Client: The target is a DUF3303 domain-containing protein from the Terrabacteria group.

Target sequence: MVKATILVPVKDNDGRPFEWEAWQELQQRLLQFGGYTDGGLVAGAWESEGRVYQDENRQFIIALSSWRDVPRFLDLAEWVRVRFRQEAVYIEIAGIPEILAG

Starting nanobody, numbered sequentially like the target: QVQLVESGGGLVQPGGSLRLSCAASGSLSSMFLVGWYRQAPGEQRESVASMFANGNTIYADSVKGRFTISRDNAKNTVALQMNSLKPEDTAVYYCHAVRIVNNFFRFYWGQGTQVTVSS

Co-folded model of the target and the binder:
């Protein structure tokens, strides 16, 4: 089992909430992994090019059966990026340091 | 900011071979994952082969033993060697890369190259 987490912003770049349909579509896709945990709202901050950004996100957690499912999870993440109009997506995958250590 | 350009597609008979290549404008050696996807008409885009930064690979079951992904960091390319091609392999093949910076994932796609396996 590989724990995977995705953070999805609650508001678009203009500060407007995303439509109900977007969240329903996300829930359907998360269920295809056999189920998910809704981790609720989390607040984050990050820095890019000298500027600090702060944002509220919804946290979703799934269990991948194995590392073989990582590309399929990344497919979900890319769908989230496009559907929620983001340039990048915050993801945590258990074992990233081992993947990068090679 | 990363551009991916595929080459090597074409028409081939069943049982034949093709080698796809993907050139990148940014460093592929720093990518979390590089890989190949394909999409046949009327179907969803699917992962074909992926290579993580540590060199570990994952293949779709339908291509295991027939396709090989490789990366050349000096030439900044990723390639897909496709052997024993079948009509079912007919699709547009896309180069794909994923960059990670502080757990933020960025996704890059090429424009695609057509592979047609037909008598």

Consultant: All structures and binding outcomes here are computed, not measured.

Client: How does N56G affect the binder's recognition of the target?

Consultant: Predicted recognition improves, and this mutant becomes the reference, the design that further substitutions build on. Neither residue at this CDR2 position keeps a steady target contact, and binder N54 loses a hydrogen bond to the backbone of target I99. The contacts don't explain the gain, though glycine may suit the loop's shape.

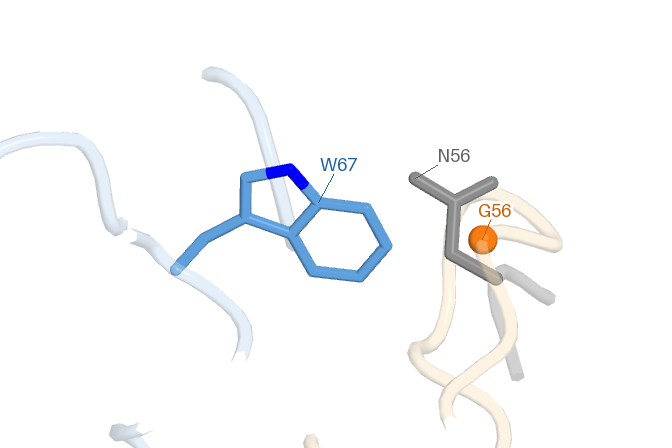
N56G near target W67, with the old side chain gray, the new residue orange and the target blue. Each close-up shows one of several predicted models, with close polar atoms joined by dashes; some don't hold up in repeat predictions, and the text doesn't count them.

Client: Does F52L+R106Y show enhanced affinity over the reference?

Consultant: Yes, predicted affinity is enhanced, and both substitutions join the reference. In CDR2, L52 keeps the phenylalanine's contacts with target W67 and I99 but lets go of V70. In CDR3, position 106 trades a salt bridge with target E49 for packing against E87 and A88. Because they change together, neither can take the credit alone.

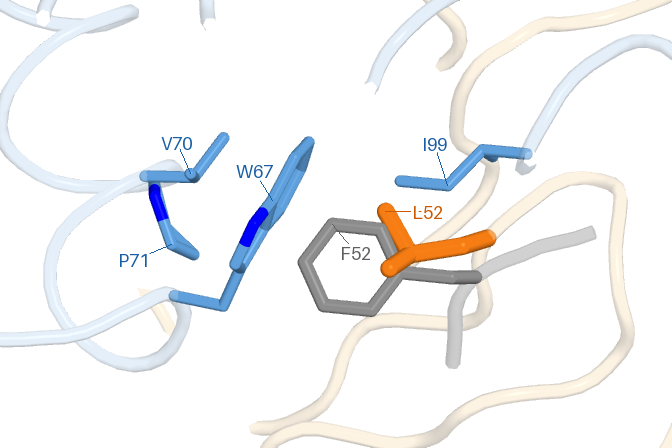
F52L beside target W67, V70, P71 and I99.

Client: After F104Y, does the binder attach better than before?

Consultant: No, it is predicted to attach about as before, so F104 stays. Either ring at this CDR3 position rests against target A88 and Y90. The added hydroxyl seems to be accommodated without finding a partner.

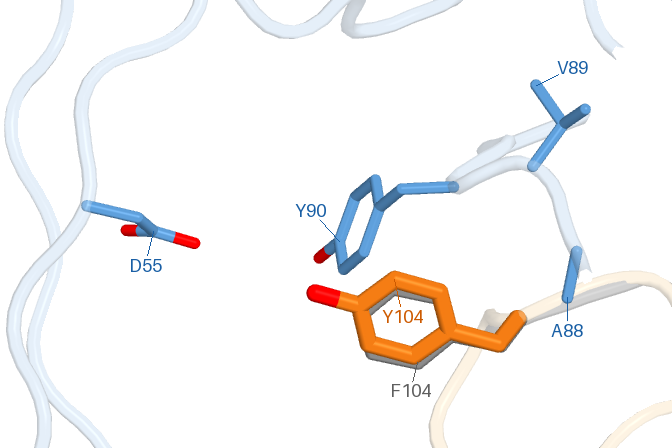
F104Y with target D55, A88, V89 and Y90.

Client: With F105I, does it bind more or less avidly?

Consultant: Less avidly, the prediction suggests. This CDR3 residue keeps its backbone hydrogen bond to target V89 and its packing against L74 and I91, but swaps contact with I96 for V89. Binder I100 also loses target I96, so isoleucine may fit this hydrophobic patch less well. F105 stays.

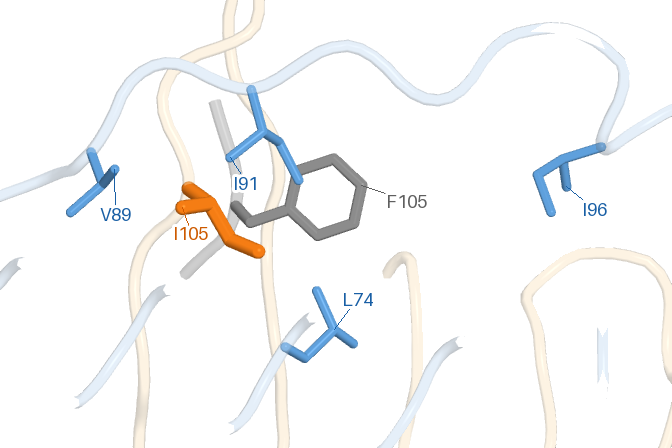
F105I among target L74, V89, I91 and I96.

Client: Rate L52V: helps, hurts, or neutral?

Consultant: It hurts predicted binding, so L52 is retained. Leucine spans target W67 and I99, whereas valine reaches only I99. Valine is still hydrophobic, but probably too short to bridge the two.

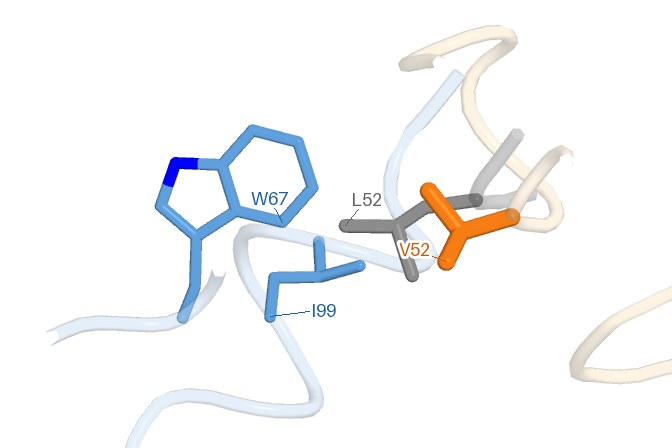
L52V beside target W67 and I99.

Client: What does F104V do to recognition?

Consultant: Predicted recognition suffers greatly, and the reference stands. Valine leaves target A88 and Y90 and settles against W46 and S48. Since tyrosine is tolerated here, the likely requirement is a broad aromatic ring that can cover the A88 and Y90 surface.

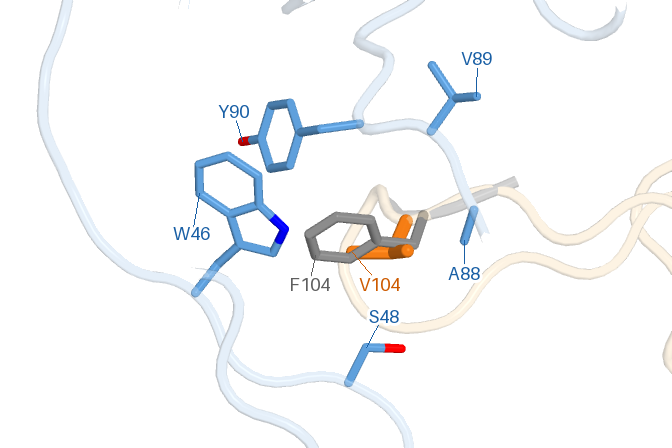
F104V with target W46, S48, A88, V89 and Y90.

Client: Is affinity enhanced in the F107V mutant?

Consultant: No, computed affinity is sharply diminished. Binder F107, in CDR3, lies along a target helix against L74, A77 and E78, while valine only grazes E78. The small side chain presumably leaves that face of the helix uncovered, and F107 is kept.

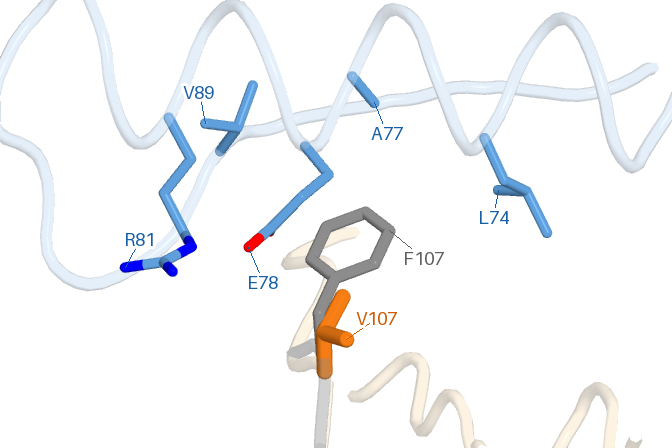
F107V facing target L74, A77, E78, R81 and V89.

Client: Does F105V make the binder attach better?

Consultant: No, modelled attachment is about the same, and the reference is unchanged. Valine holds the backbone hydrogen bond to target V89 and the packing against I91, but loses L74 and I96. A ring is therefore not essential here, and losing I96 cannot by itself account for the F105I result. The contacts don't explain why valine fares better than isoleucine.

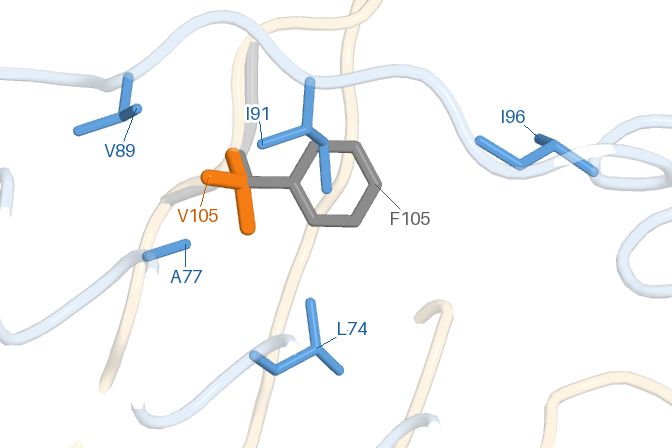
F105V among target L74, A77, V89, I91 and I96.

Client: After F32M, is binding more or less avid?

Consultant: Less avid, by prediction, so F32 remains. In CDR1, its ring touches target W67, V70, I96, I99 and L100. Methionine keeps the last two and picks up L74, but gives up the others. A slim, flexible chain seems to fill this wide hydrophobic patch less well than a ring.

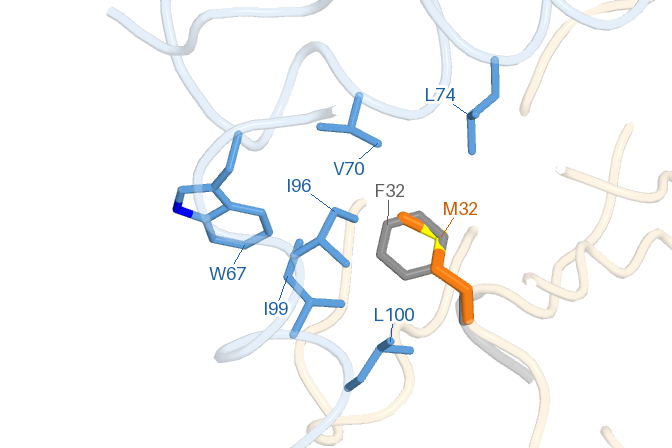
F32M amid target W67, V70, L74, I96, I99 and L100.

Client: Does N102G+N103I help, hurt, or make no difference?

Consultant: It hurts predicted binding badly, and neither CDR3 substitution is kept. Binder N102 only brushes target Y90, and glycine has no lasting contact. Binder N103 hydrogen-bonds to target Y90 and pairs backbone to backbone with I91; isoleucine still leans on Y90 but loses both bonds. That loss is a plausible cause, although extra flexibility from glycine could also contribute.

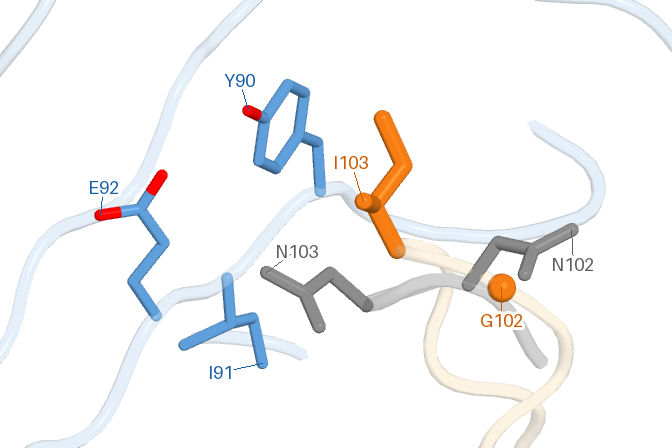
N102G+N103I near target Y90, I91 and E92.

Client: How does recognition change with L52T?

Consultant: It is predicted to suffer greatly, so leucine stays. Like valine, threonine holds on to target I99 and loses W67. The two are similar in size, so the steeper drop suggests an added cost for placing a hydroxyl in hydrophobic surroundings.

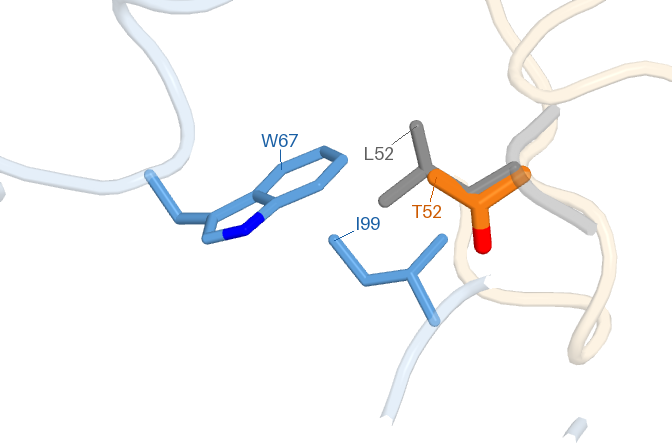
L52T next to target W67 and I99.

Client: Does S50Y+Y106L enhance affinity over the reference?

Consultant: No, expected affinity is much diminished, and both are dropped. In CDR2, S50 hardly reaches target P71, whereas tyrosine packs against it and hydrogen-bonds to D75. At binder position 106, leucine keeps target A88 but loses E87. Binder F32 also loses target W67 and I96, and framework W109 stops packing against target E78. The new contacts apparently don't offset the disruption, but the blame can't be assigned to either substitution.

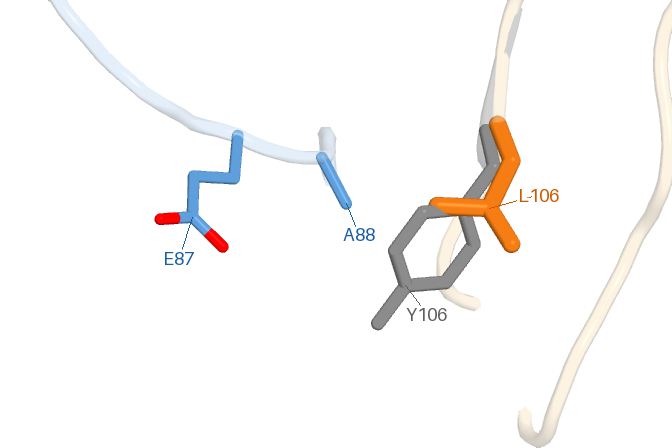
Y106L beside target E87 and A88.

Client: Does the binder attach better after F32R?

Consultant: No, it is predicted to attach far less well, and F32 stays. Of the ring's hydrophobic partners on the target, arginine retains only L100. Its charged tip is probably hard to bury there, which would explain a heavier penalty than methionine's.

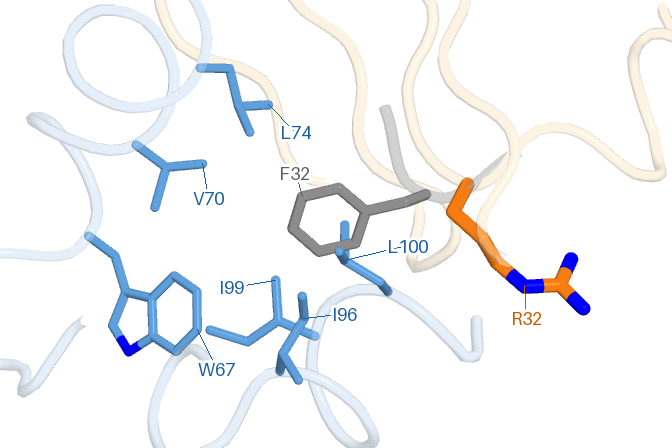
F32R amid target W67, V70, L74, I96, I99 and L100.

Client: Does N102D make binding more or less avid?

Consultant: Apparently neither; computed binding looks unchanged, and the reference keeps N102. Both side chains just skim target Y90, and no other contact shifts. The position seems peripheral enough to accept a negative charge.

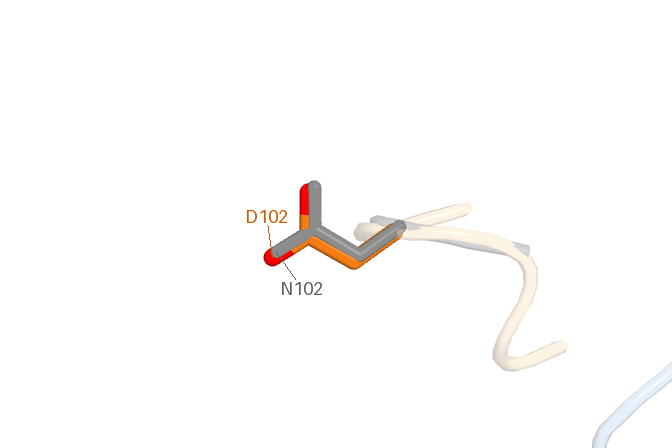
N102D, with no target residue close enough to be drawn.

Client: How would you rate I58V: helpful, harmful, or neutral?

Consultant: Helpful, according to the prediction, and this mutant is the new reference. Valine at this CDR2 position touches target R68 and P71, just as isoleucine does. The gains lie elsewhere: binder L33 and S50 now meet target P71, and binder V98 meets target L74. Binder F32 loses target W67, and binder I100 loses target I96. The smaller side chain may let the binder settle differently against the helix.

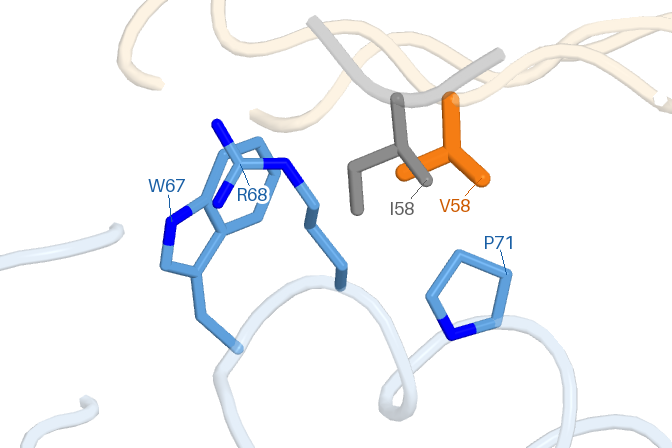
I58V near target W67, R68 and P71.

Client: What is the effect of L52N on recognition?

Consultant: Modelled recognition suffers severely, so L52 remains. Asparagine loses target W67 and scarcely reaches I99. Binder N54 gains a hydrogen bond to the backbone of target I99 and a contact with G102, evidently too little to compensate. As with threonine, a short polar side chain seems ill suited to this spot.

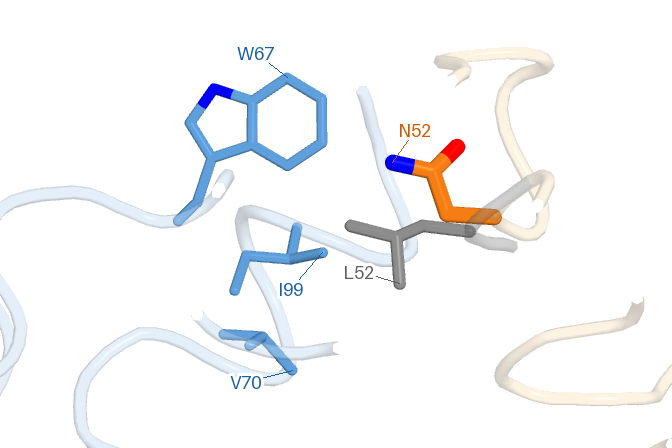
L52N beside target W67, V70 and I99.

Client: Does the L52M mutant have higher affinity than the reference?

Consultant: No, predicted affinity is comparable, and leucine is kept. Methionine spans target W67 and I99 and also touches V70 and P71. This supports the idea that the position needs a nonpolar side chain long enough to reach both W67 and I99, with further contacts bringing no clear benefit.

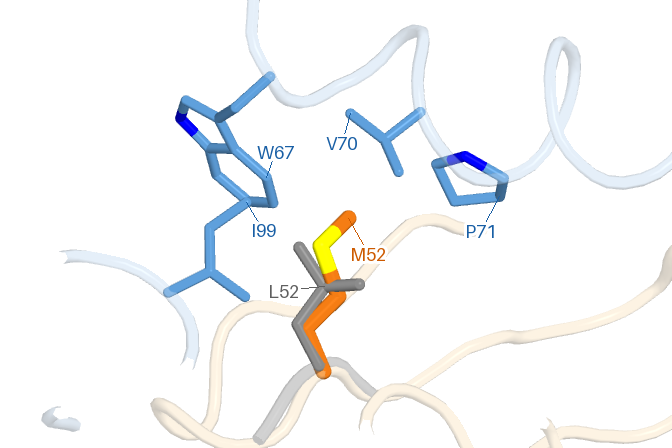
L52M with target W67, V70, P71 and I99.

Client: After F32Y, is attachment any better?

Consultant: No, it is expected to be about as before, so the reference stands. There, F32 now sits against target V70, L74 and I99. Tyrosine keeps these and adds I93, while binder W109 loses its packing against target E78. Preserving the aromatic ring seems to preserve the fit.

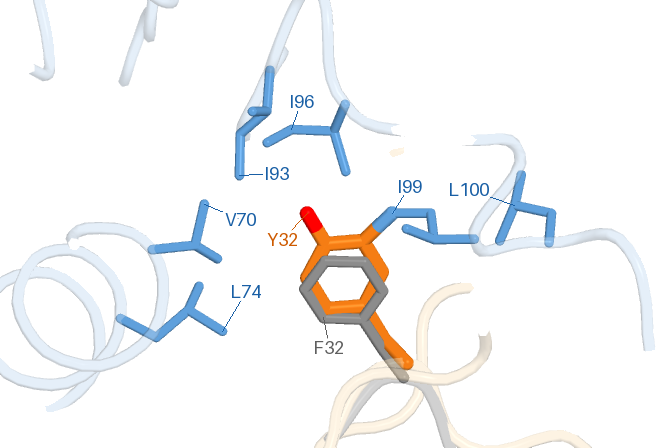
F32Y among target V70, L74, I93, I96, I99 and L100.

Client: With F32L+L33Y, does the binder bind more or less avidly?

Consultant: Less avidly, in the prediction, and neither is adopted. L32 keeps target I99 but moves from V70 and L74 to I96 and L100. Its CDR1 neighbour Y33 touches target P71 and L74, as leucine does, and binder V98 loses target L74. Removing the ring at 32 would fit the earlier pattern, but the bulkier Y33 could also be responsible.

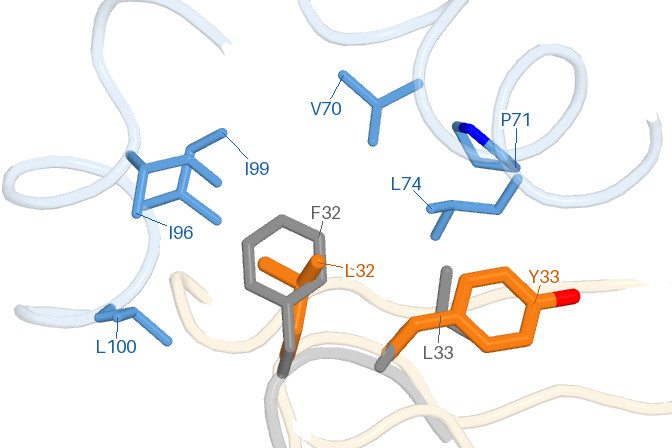
F32L+L33Y near target V70, P71, L74, I96, I99 and L100.

Client: Which design is best overall?

Consultant: The one carrying F52L+N56G+I58V+R106Y. It is predicted to bind far better than the starting nanobody, and its interface is modelled with confidence.

Final sequence: QVQLVESGGGLVQPGGSLRLSCAASGSLSSMFLVGWYRQAPGEQRESVASMLANGGTVYADSVKGRFTISRDNAKNTVALQMNSLKPEDTAVYYCHAVRIVNNFFYFYWGQGTQVTVSS

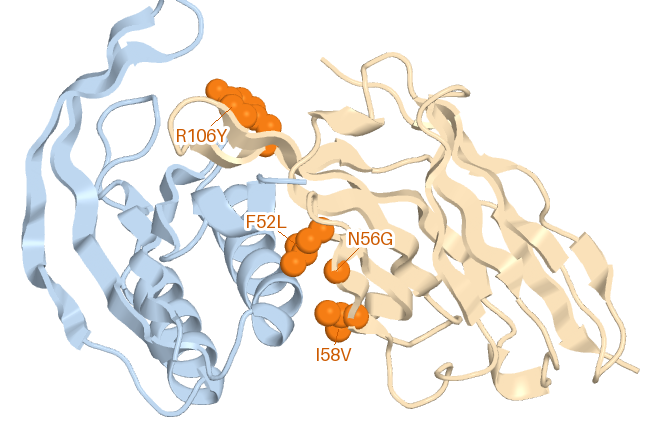
The final complex, with the target pale blue, the binder pale orange and the side chains that differ from the start as orange spheres.

Client: What does this target want from a binder?

Consultant: The predictions favor hydrophobic cover for the target helix running through W67, V70, P71 and L74, together with nearby I99. On the binder, that means phenylalanine or tyrosine at 32, a long nonpolar residue such as leucine or methionine at 52, and phenylalanine at 107. Valine is preferred to isoleucine at 58, and glycine to asparagine at 56. Framework Y37 and W109 add hydrogen bonds to target D75 and E78, though no mutant tests them.

Along target residues E87 to I91, the predictions favor a CDR3 that pairs with the target backbone through binder positions 103 and 105, with an aromatic ring at 104. Binder N103 and Y106 hydrogen-bond to target Y90 and S48 respectively, but neither is varied alone. Binder position 105 accepts phenylalanine or valine, and 102 accepts asparagine or aspartate.

The predictions disfavor short or polar residues at 52, methionine and especially arginine at 32, valine at 104 or 107, and isoleucine at 105. Extra contacts alone don't ensure stronger predicted binding; the shape and polarity of each side chain appear to matter more.